# Interface variants of an antibody Fv against a staphylococcal XRE family transcriptional regulator

A tryptophan near the C-terminal end of the target is the most distinctive residue of this site: a broad aromatic surface beside a helix rich in glutamates. The target is an XRE family transcriptional regulator from Staphylococcus, a family known for binding DNA through a helix-turn-helix fold; the sequence shown may be one domain of it. The binder is an antibody Fv, one heavy-chain and one light-chain variable domain.

Target sequence: MTQKSARKIFSENLLSLLHQKGIDQKQLAMDLGISPASVTHWIKENKYPRIGKIEEIAEYFNVPMSRLTQDQSKTEINQQDTIAAHFDKDGLTEDEIEEVNKFIEWVKNRDK

Starting binder, heavy-chain then light-chain: VH: EVQLVESGGGLVQPGGSLRLSCAASEFTFGDNPMSWVRQAPGKGLEWVSVINDDGSTNYADSVKGRFTISRDSSKNTLYLQMNSLRAEDTAVYYCARSFLPRYFRYWGQGTLVTVSS VL: DIQMTQPPSPLFASVGDRVTITCRASQSINDLLAWYQQKPGKAPKLLIYKASSLASGVPSRFSGSGSETEFTLTISSLQPDDFATYYCQQGLNLPYTFGQGTKVEIK

Co-folded model of the target and the binder:
Amino acid sequence: MTQKSARKIFSENLLSLLHQKGIDQKQLAMDLGISPASVTHWIKENKYPRIGKIEEIAEYFNVPMSRLTQDQSKTEINQQDTIAAHFDKDGLTEDEIEEVNKFIEWVKNRDK
Amino acid sequence: EVQLVESGGGLVQPGGSLRLSCAASEFTFGDNPMSWVRQAPGKGLEWVSVINDDGSTNYADSVKGRFTISRDSSKNTLYLQMNSLRAEDTAVYYCARSFLPRYFRYWGQGTLVTVSS
Amino acid sequence: DIQMTQPPSPLFASVGDRVTITCRASQSINDLLAWYQQKPGKAPKLLIYKASSLASGVPSRFSGSGSETEFTLTISSLQPDDFATYYCQQGLNLPYTFGQGTKVEIK
Repeated sequence: MTQKSARKIFSENLLSLLHQKGIDQKQLAMDLGISPASVTHWIKENKYPRIGKIEEIAEYFNVPMSRLTQDQSKTEINQQDTIAAHFDKDGLTEDEIEEVNKFIEWVKNRDK
Repeated sequence: EVQLVESGGGLVQPGGSLRLSCAASEFTFGDNPMSWVRQAPGKGLEWVSVINDDGSTNYADSVKGRFTISRDSSKNTLYLQMNSLRAEDTAVYYCARSFLPRYFRYWGQGTLVTVSS
Repeated sequence: DIQMTQPPSPLFASVGDRVTITCRASQSINDLLAWYQQKPGKAPKLLIYKASSLASGVPSRFSGSGSETEFTLTISSLQPDDFATYYCQQGLNLPYTFGQGTKVEIK
């Protein structure tokens, strides 16, 4: 059982990517076209980004979404079957969990 | 992949009204900003309007006061109410989902609006 | 409004050519520029954003460069699928504006 919340996992991964890219939170907010407060809320674990925003952030950093949503200390996961396993849901609101579940179901049932 | 399908285009006389709809795939990765972009026949692209994730809206000057963008989140549908139509509004109208809010990542195939007497 | 200008169209090229399409902004837009590809009867497709970032699923033969007011889209080796019209778009300020397009046609 993971001991980290989804918000902590995202915060740690985002800070790691900022460090690797050599930019700060203000620059990230400018590049993403969002308020600096939004980035601060993610880093401080006050909010979790919407799935569409996570996709945009992943593309911005040129990484898979799992690089943001999954605890990086964990071992390999089978990517064909496991988009659901890449979303740790502990600490998310009911609405956030519903969005993640709808996304997972959409991926599983995607036509072509 | 996000799929967007526009509908509601057609022939209308100057001064008339039309409502365009854009059905988004069931899953749109949240409430990303959505835009309408139009293309007059044989011409380039013109941004028309955006509805942001917080519900705020913006319009090109050429359509302010005549067009209204709206969204029904329960139906995953974007709308453009077009009133007081003019010949220069003749175009293919695309709905598009914003990306890093300033770019257009996903586009529908467009719906043609023709304003002619 | 920020005016985006692309050079005269069409641009004639052969399969295998290196193709360069330019775009000029009427004022600095930093690196907030996108390139789109459009084929007849189809919607535009995002190729490049933030001047040089390749959108997901776009072939690596496409690249973008430039900043401030002058930008370039390069196709390193033109393929049959690349005959299309290319638009630049500034994303600095509303209204977002597009160049008039550069059509790449077979020589």

Residues are numbered sequentially along each chain as shown, not by an antibody scheme. All structures and binding outcomes here are computed by a prediction model, and none is measured in the laboratory.

The tryptophan is Trp106. With Ile51 and Phe103 of the target it forms a hydrophobic patch. Next to it, Glu55, Glu56 and Glu59 make an acidic stripe, Arg50 and Lys53 add positive charge, and a loop at Gly33 and Ile34 follows the helical residues Met30, Asp31 and Leu32. In the starting model, heavy-chain Phe27 and Phe29 cover the hydrophobic patch, the third heavy-chain loop lies along the glutamates, and the light-chain sits near Asp31 and Glu59. Each variant below is compared with the incumbent, the best design so far.

## Heavy-chain R102K and R105N with light-chain A55L

This variant combines three edits. In the starting design, heavy-chain Arg102 (third loop) makes only marginal contact with target Met30 and Gly33, heavy-chain Arg105 (same loop) forms a salt bridge with Glu59, and light-chain Ala55 (second loop) grazes Glu59.

Taken together, the three edits seem not to matter for predicted binding, and the incumbent stays. In the model, Lys102 lies loosely near Asp31 and Asn105 has no steady target contact, while light-chain Leu55 packs against Glu59 and neighboring Ser56 gains a hydrogen bond to it. Heavy-chain Phe29 loses its packing on Gly52, Glu55 and Trp106. New light-chain contacts may offset the lost salt bridge, but the edits are not separated.

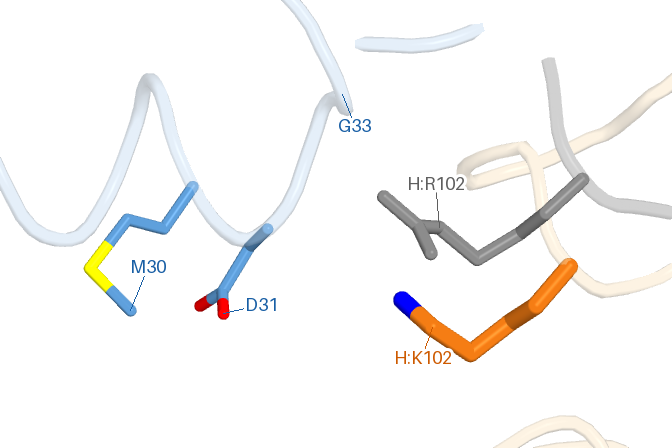
Close-up of heavy-chain R102K near target Met30, Asp31 and Gly33, with the old side chain in gray, the new one in orange and target residues in blue. Here and below, any dashes link polar atoms that lie close in one sampled model; the text follows the consensus of the predictions, so the two can differ.

## Heavy-chain L100Y

Heavy-chain Leu100 sits in the middle of the third loop. It packs on target Leu32 and Glu56, and its backbone hydrogen-bonds to Glu56.

With L100Y applied, binding to the target is presumably reduced, and the edit is not kept. The model gives Tyr100 no reliable placement, so contacts cannot explain the result. One possibility is that the larger, more polar ring does not fit in this setting.

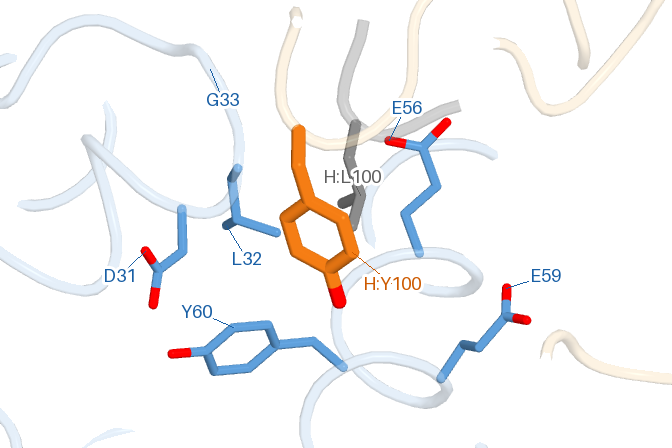
Close-up of heavy-chain L100Y with target Asp31, Leu32, Gly33, Glu56, Glu59 and Tyr60.

## Light-chain N30S

Light-chain Asn30, in the first loop, has no steady contact with the target.

For the N30S variant, we'd expect binding to be on par with the incumbent's, which remains in place. Ser30 also lacks a steady contact; exchanging one small polar residue for another away from the target probably changes little.

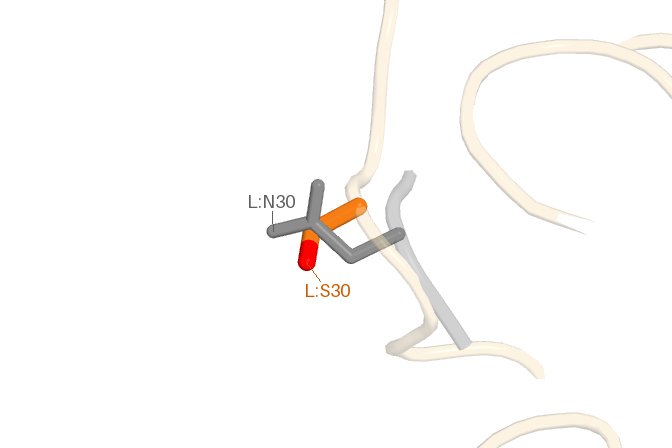
Close-up of light-chain N30S, where no target residue is close enough to be drawn.

## Heavy-chain D31Y, N32Y and L100Y

Three heavy-chain edits are made together on the starting design. Asp31, in the first loop, forms a salt bridge with target Arg50; its neighbor Asn32 hydrogen-bonds to Glu56; Leu100 makes the contacts described above.

The takeaway for this combination is that predicted binding improves, so all three edits are carried forward. Tyr31 packs on Arg50 and Glu99 and hydrogen-bonds to Glu99. Tyr32 packs on Gly52 and hydrogen-bonds to Glu55. Tyr100 now has a clear placement, packing on Leu32, Glu56 and Tyr60, with side-chain hydrogen bonds to the backbones of Glu56 and Tyr60. Some packing by Phe29 and Phe99 is lost. Tyrosine can offer both an aromatic face and a polar group, which probably suits this mixed surface. Since L100Y alone is predicted to be worse, its benefit appears to depend on one or both of the other tyrosines.

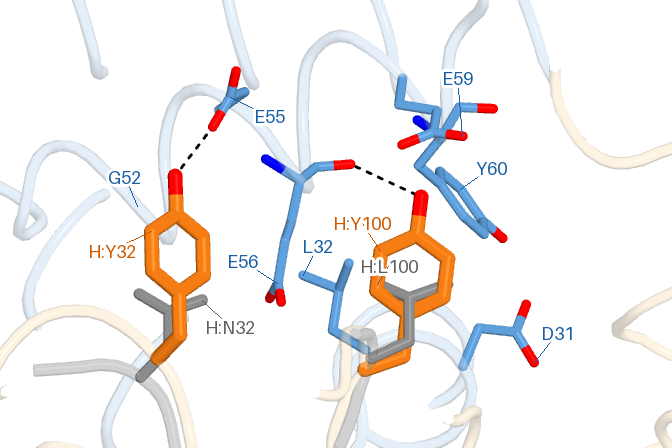
Close-up of heavy-chain L100Y and N32Y with target Asp31, Leu32, Gly52, Glu55, Glu56, Glu59 and Tyr60.

## Heavy-chain Y32R

In the new incumbent, heavy-chain Tyr32 packs on target Gly52 and hydrogen-bonds to Glu55. This edit replaces it with a positively charged arginine.

Probably, Y32R leaves the binder binding the target far less tightly, and Tyr32 is retained. The modelled contacts look attractive at first: Arg32 packs on Gly52 and Glu56 and forms salt bridges with Glu55, Glu56 and Glu59. However, Phe99 loses its packing on Glu56, and Tyr100 loses its hydrogen bond to that residue's backbone. Added charge apparently does not make up for the missing aromatic ring and these neighboring contacts.

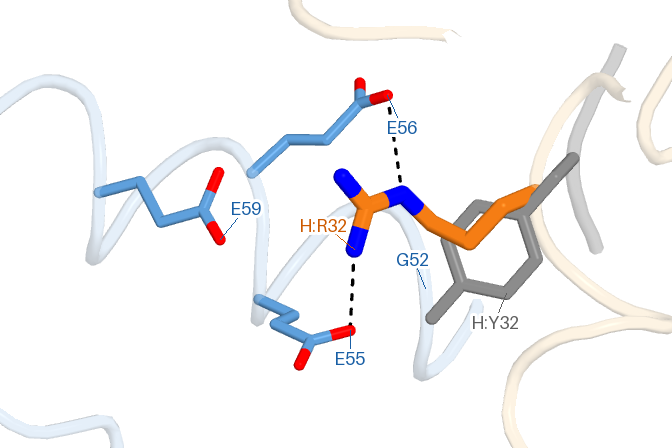
Close-up of heavy-chain Y32R with target Gly52, Glu55, Glu56 and Glu59.

## Light-chain K50Q

Light-chain Lys50, in the second loop, packs on target Asp31 and forms a salt bridge with it. The edit substitutes a neutral glutamine.

K50Q seems to hurt predicted binding, so Lys50 stays. Gln50 makes only slight contact with Asp31, and the whole binding pose shifts. Loss of the positive charge opposite an aspartate is a likely contributor.

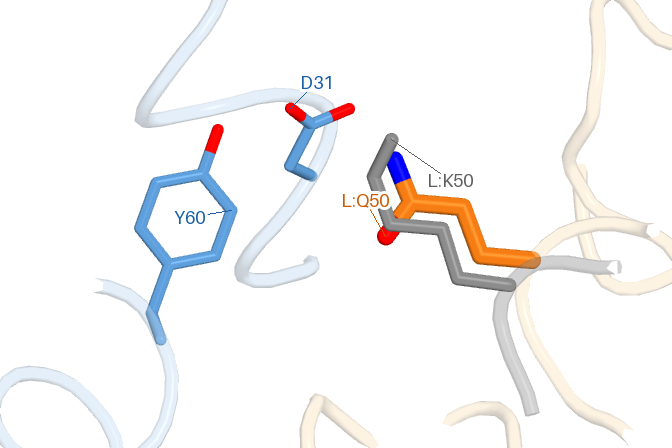
Close-up of light-chain K50Q with target Asp31 and Tyr60.

## Heavy-chain E26L

Heavy-chain Glu26, at the start of the first loop, packs on target Trp106. The edit exchanges its charged side chain for a hydrophobic one.

With E26L applied, binding to the target is presumably maintained, and the incumbent is unchanged. Leu26 contacts Trp106 through a backbone hydrogen bond. Nearby, Tyr31 gains a hydrogen bond to the backbone of Glu99 but loses its packing on Arg50. These modest exchanges may roughly cancel.

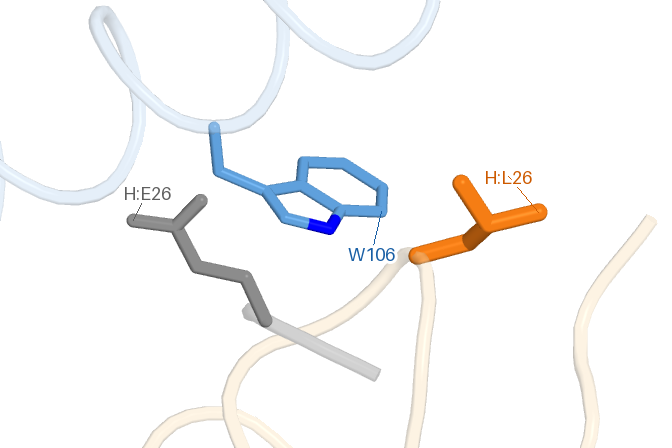
Close-up of heavy-chain E26L at target Trp106, with the old binder laid onto the new pose.

## Heavy-chain Y32Q

Heavy-chain Tyr32, with its packing on target Gly52 and hydrogen bond to Glu55, is now replaced by glutamine, which is polar but neither aromatic nor charged.

For the Y32Q variant, we'd expect binding to be far weaker than the incumbent's; Tyr32 is kept. Gln32 has no dependable placement in the model, so its contacts cannot be read. As with arginine, the aromatic ring is lost, which is the plainest shared explanation.

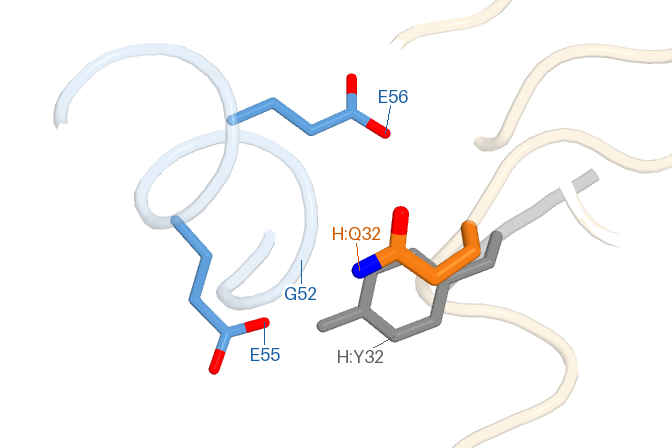
Close-up of heavy-chain Y32Q with target Gly52, Glu55 and Glu56.

## Heavy-chain D53E and R105L with light-chain Y49W

Heavy-chain Asp53, in the second loop, lies at the edge of contact with target Arg50 and Lys53. Heavy-chain Arg105 holds its salt bridge with Glu59, and light-chain Tyr49, a framework residue, only brushes Glu59. All three are edited here.

The takeaway for this trio is that predicted binding deteriorates sharply, and none of the edits is carried forward. No new side chain is placed reliably. R105L removes a positive charge facing Glu59, which may contribute, but the individual effects cannot be separated.

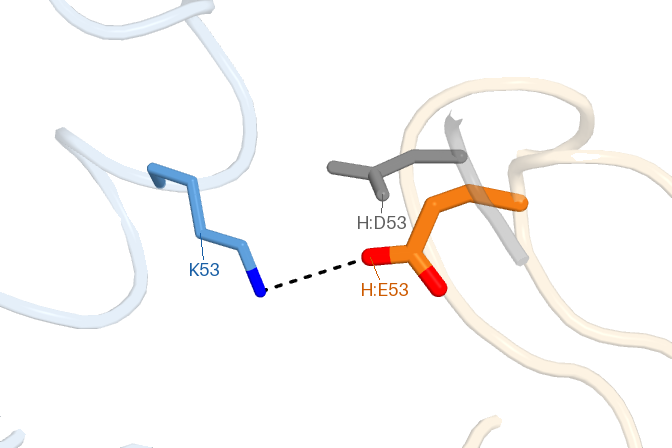
Close-up of heavy-chain D53E at target Lys53.

## Heavy-chain R102K alone

In the incumbent, heavy-chain Arg102 is more engaged than in the starting design: its side chain hydrogen-bonds to the backbones of target Met30 and Asp31. The edit to lysine keeps the positive charge.

Probably, R102K leaves the binder binding the target much less tightly, and Arg102 is retained. Lys102 has no trustworthy pose, so the cause is uncertain. Charge alone does not seem to be enough here. The same edit appears neutral in the earlier combination, where Arg102 starts with little contact to lose.

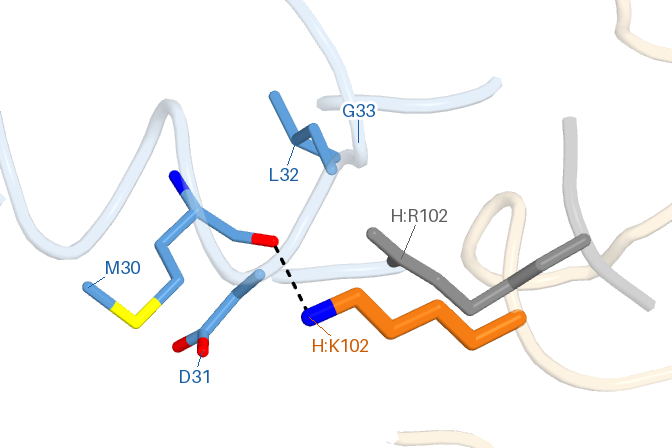
Close-up of heavy-chain R102K with target Met30, Asp31, Leu32 and Gly33.

## Heavy-chain Y31Q and D53S with light-chain L32Y

Heavy-chain Tyr31 packs on target Arg50 and Glu99 and hydrogen-bonds to Glu99. Heavy-chain Asp53 is marginal to Arg50 and Lys53, and light-chain Leu32, in the first loop, is marginal to Met30. The variant edits all three.

Together, the edits seem to hurt predicted binding, and the incumbent stands. Gln31 still packs on Arg50 but loses Glu99, and Ser53 has no steady contact. Light-chain Tyr32 packs on and hydrogen-bonds to Asp31, while heavy-chain Arg102 gives up its hydrogen bond to the Asp31 backbone. The lost Tyr31 contacts may outweigh the light-chain gain, though no single edit can be held responsible.

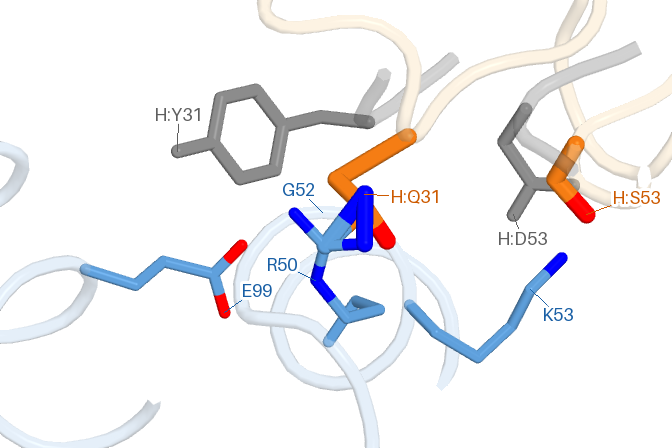
Close-up of heavy-chain Y31Q and D53S with target Arg50, Gly52, Lys53 and Glu99.

## Heavy-chain P101N

Heavy-chain Pro101, between Tyr100 and Arg102 in the third loop, packs on target Gly33. The edit introduces a polar side chain.

With P101N applied, binding to the target is presumably greatly enhanced, and Asn101 joins the incumbent. It keeps the packing on Gly33 and adds side-chain hydrogen bonds to the Gly33 backbone and to Lys53. Asp53 also gains a backbone hydrogen bond to Arg50. Asparagine's polar group, which proline's side chain lacks, probably suits this loop.

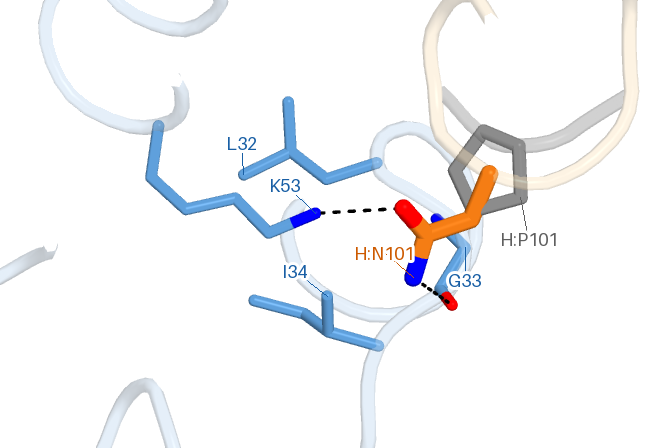
Close-up of heavy-chain P101N with target Leu32, Gly33, Ile34 and Lys53.

## Light-chain N30S in the new background

Light-chain Asn30 still has no steady target contact, and the serine edit is made again on the updated incumbent.

For the N30S variant, we'd expect binding to be on par with the incumbent's, and asparagine remains. Ser30 is equally uninvolved, consistent with a position outside the working interface.

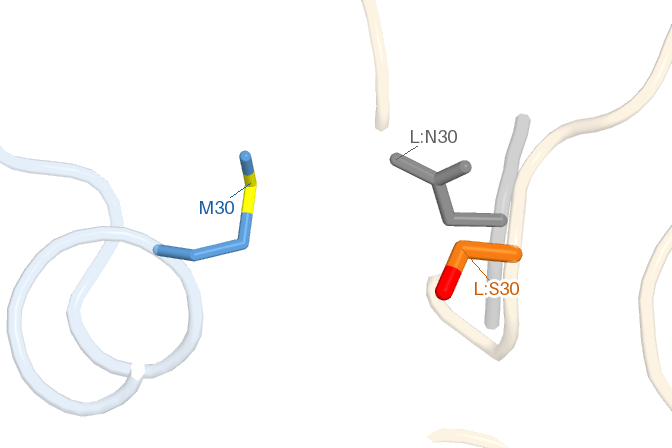
Close-up of light-chain N30S with target Met30.

## Heavy-chain F27L

Heavy-chain Phe27, in the first loop, packs on target Ile51, Phe103 and Trp106. Leucine is smaller and not aromatic, but still hydrophobic.

The takeaway for F27L is that predicted binding holds steady; Phe27 is kept. Leu27 still packs on Phe103 and Trp106, losing only Ile51. Hydrophobic character is probably what matters most here.

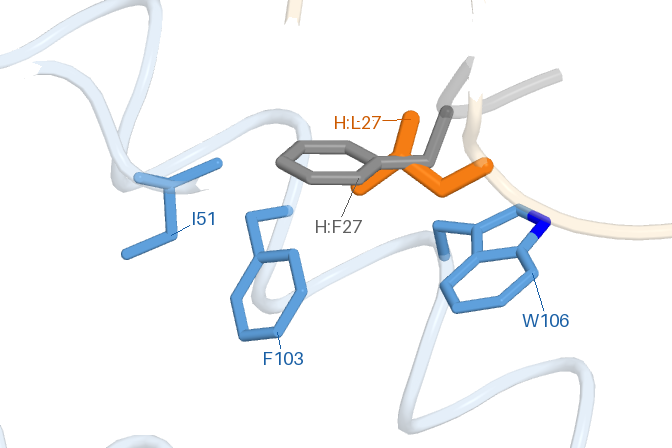
Close-up of heavy-chain F27L with target Ile51, Phe103 and Trp106.

## Heavy-chain S98L

Heavy-chain Ser98, early in the third loop, has only a glancing contact with target Glu56. The edit makes it larger and hydrophobic.

Probably, S98L leaves the binder binding the target more tightly, and Leu98 is carried forward. Its own contact with Glu56 remains slight, so direct contact does not explain the gain. Nearby, Phe99 packs on Glu56 again and Arg102 regains its hydrogen bond to the Asp31 backbone, so the effect may be indirect.

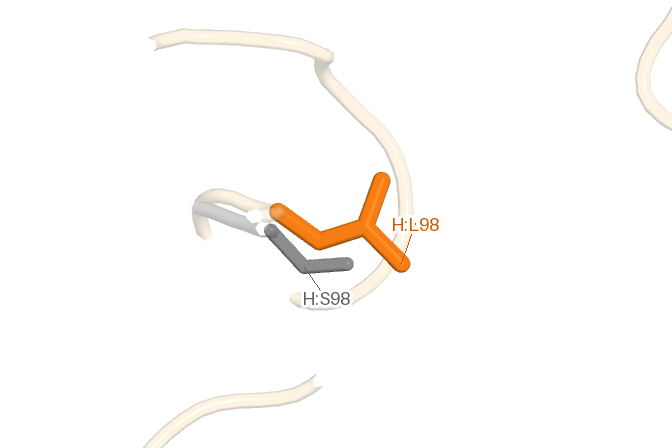
Close-up of heavy-chain S98L, where no target residue is close enough to be drawn.

## Heavy-chain R102V

Heavy-chain Arg102 hydrogen-bonds through its side chain to the backbones of target Met30 and Asp31. Valine is uncharged and hydrophobic.

R102V seems to hurt predicted binding severely, and Arg102 stays. Val102 has no reliable pose, but its side chain cannot form the hydrogen bonds that arginine makes, a likely part of the loss.

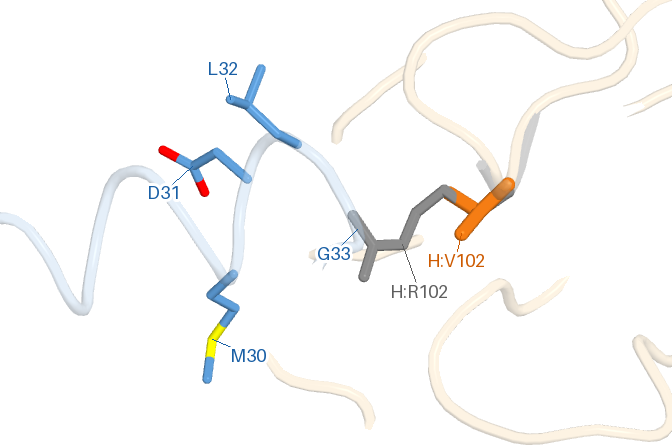
Close-up of heavy-chain R102V with target Met30, Asp31, Leu32 and Gly33, the variant laid onto the earlier design's pose.

## Light-chain L32I

Light-chain Leu32 touches target Met30 only lightly. Isoleucine has the same size and hydrophobic character.

With L32I applied, binding to the target is presumably maintained, and Leu32 is kept. Ile32 makes the same light contact. Arg102 loses its hydrogen bond to the Asp31 backbone, yet the prediction barely moves, so that single bond does not seem decisive.

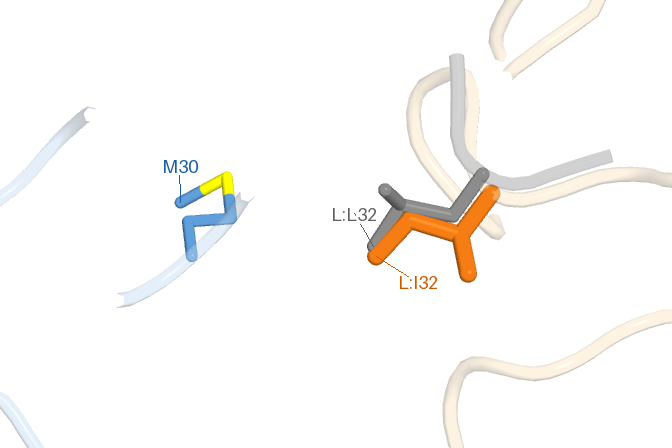
Close-up of light-chain L32I at target Met30.

## The final design

The best design overall is the S98L variant, which carries heavy-chain D31Y, N32Y, S98L, L100Y and P101N on an unchanged light-chain. It is predicted to bind far better than the starting design, with a confidently modelled interface. Whether it binds in reality is unknown.

Final binder, heavy-chain then light-chain: VH: EVQLVESGGGLVQPGGSLRLSCAASEFTFGYYPMSWVRQAPGKGLEWVSVINDDGSTNYADSVKGRFTISRDSSKNTLYLQMNSLRAEDTAVYYCARLFYNRYFRYWGQGTLVTVSS VL: DIQMTQPPSPLFASVGDRVTITCRASQSINDLLAWYQQKPGKAPKLLIYKASSLASGVPSRFSGSGSETEFTLTISSLQPDDFATYYCQQGLNLPYTFGQGTKVEIK

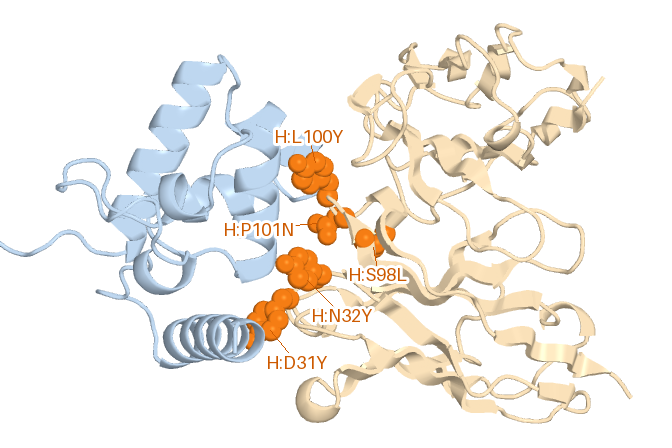
The whole final complex, with the target in pale blue, the binder in pale orange and the side chains that differ from the start as orange spheres.

## What this target wants from a binder

The predictions favor a heavy-chain-led interface. At position 32, they favor tyrosine beside Gly52 and Glu55; arginine and glutamine both fare far worse, so neither charge nor polarity alone replaces the ring. Tyrosines at 31 and 100 belong to the same successful combination, but their separate shares are unresolved, and Tyr100 is not favored without its partners.

At position 101, a side chain that can hydrogen-bond near Gly33 and Lys53 is strongly favored over proline. Once the tyrosines are in place, position 102 favors arginine, and neither lysine nor valine substitutes for it. Leucine at 98 helps for reasons the contacts only partly show. Position 27 needs a hydrophobic side chain against Phe103 and Trp106, with phenylalanine and leucine about equal, while position 26 tolerates either glutamate or leucine.

On the light-chain, a positive charge at 50 is favored opposite Asp31, whereas positions 30 and 32 accept conservative changes. Heavy-chain Arg105 pairs sensibly with Glu59, but it is edited only in combinations, so its importance remains open. The main things to avoid are trading Tyr32 for a charged or merely polar residue, replacing Arg102 in the tyrosine-bearing design, and removing the light-chain charge near Asp31.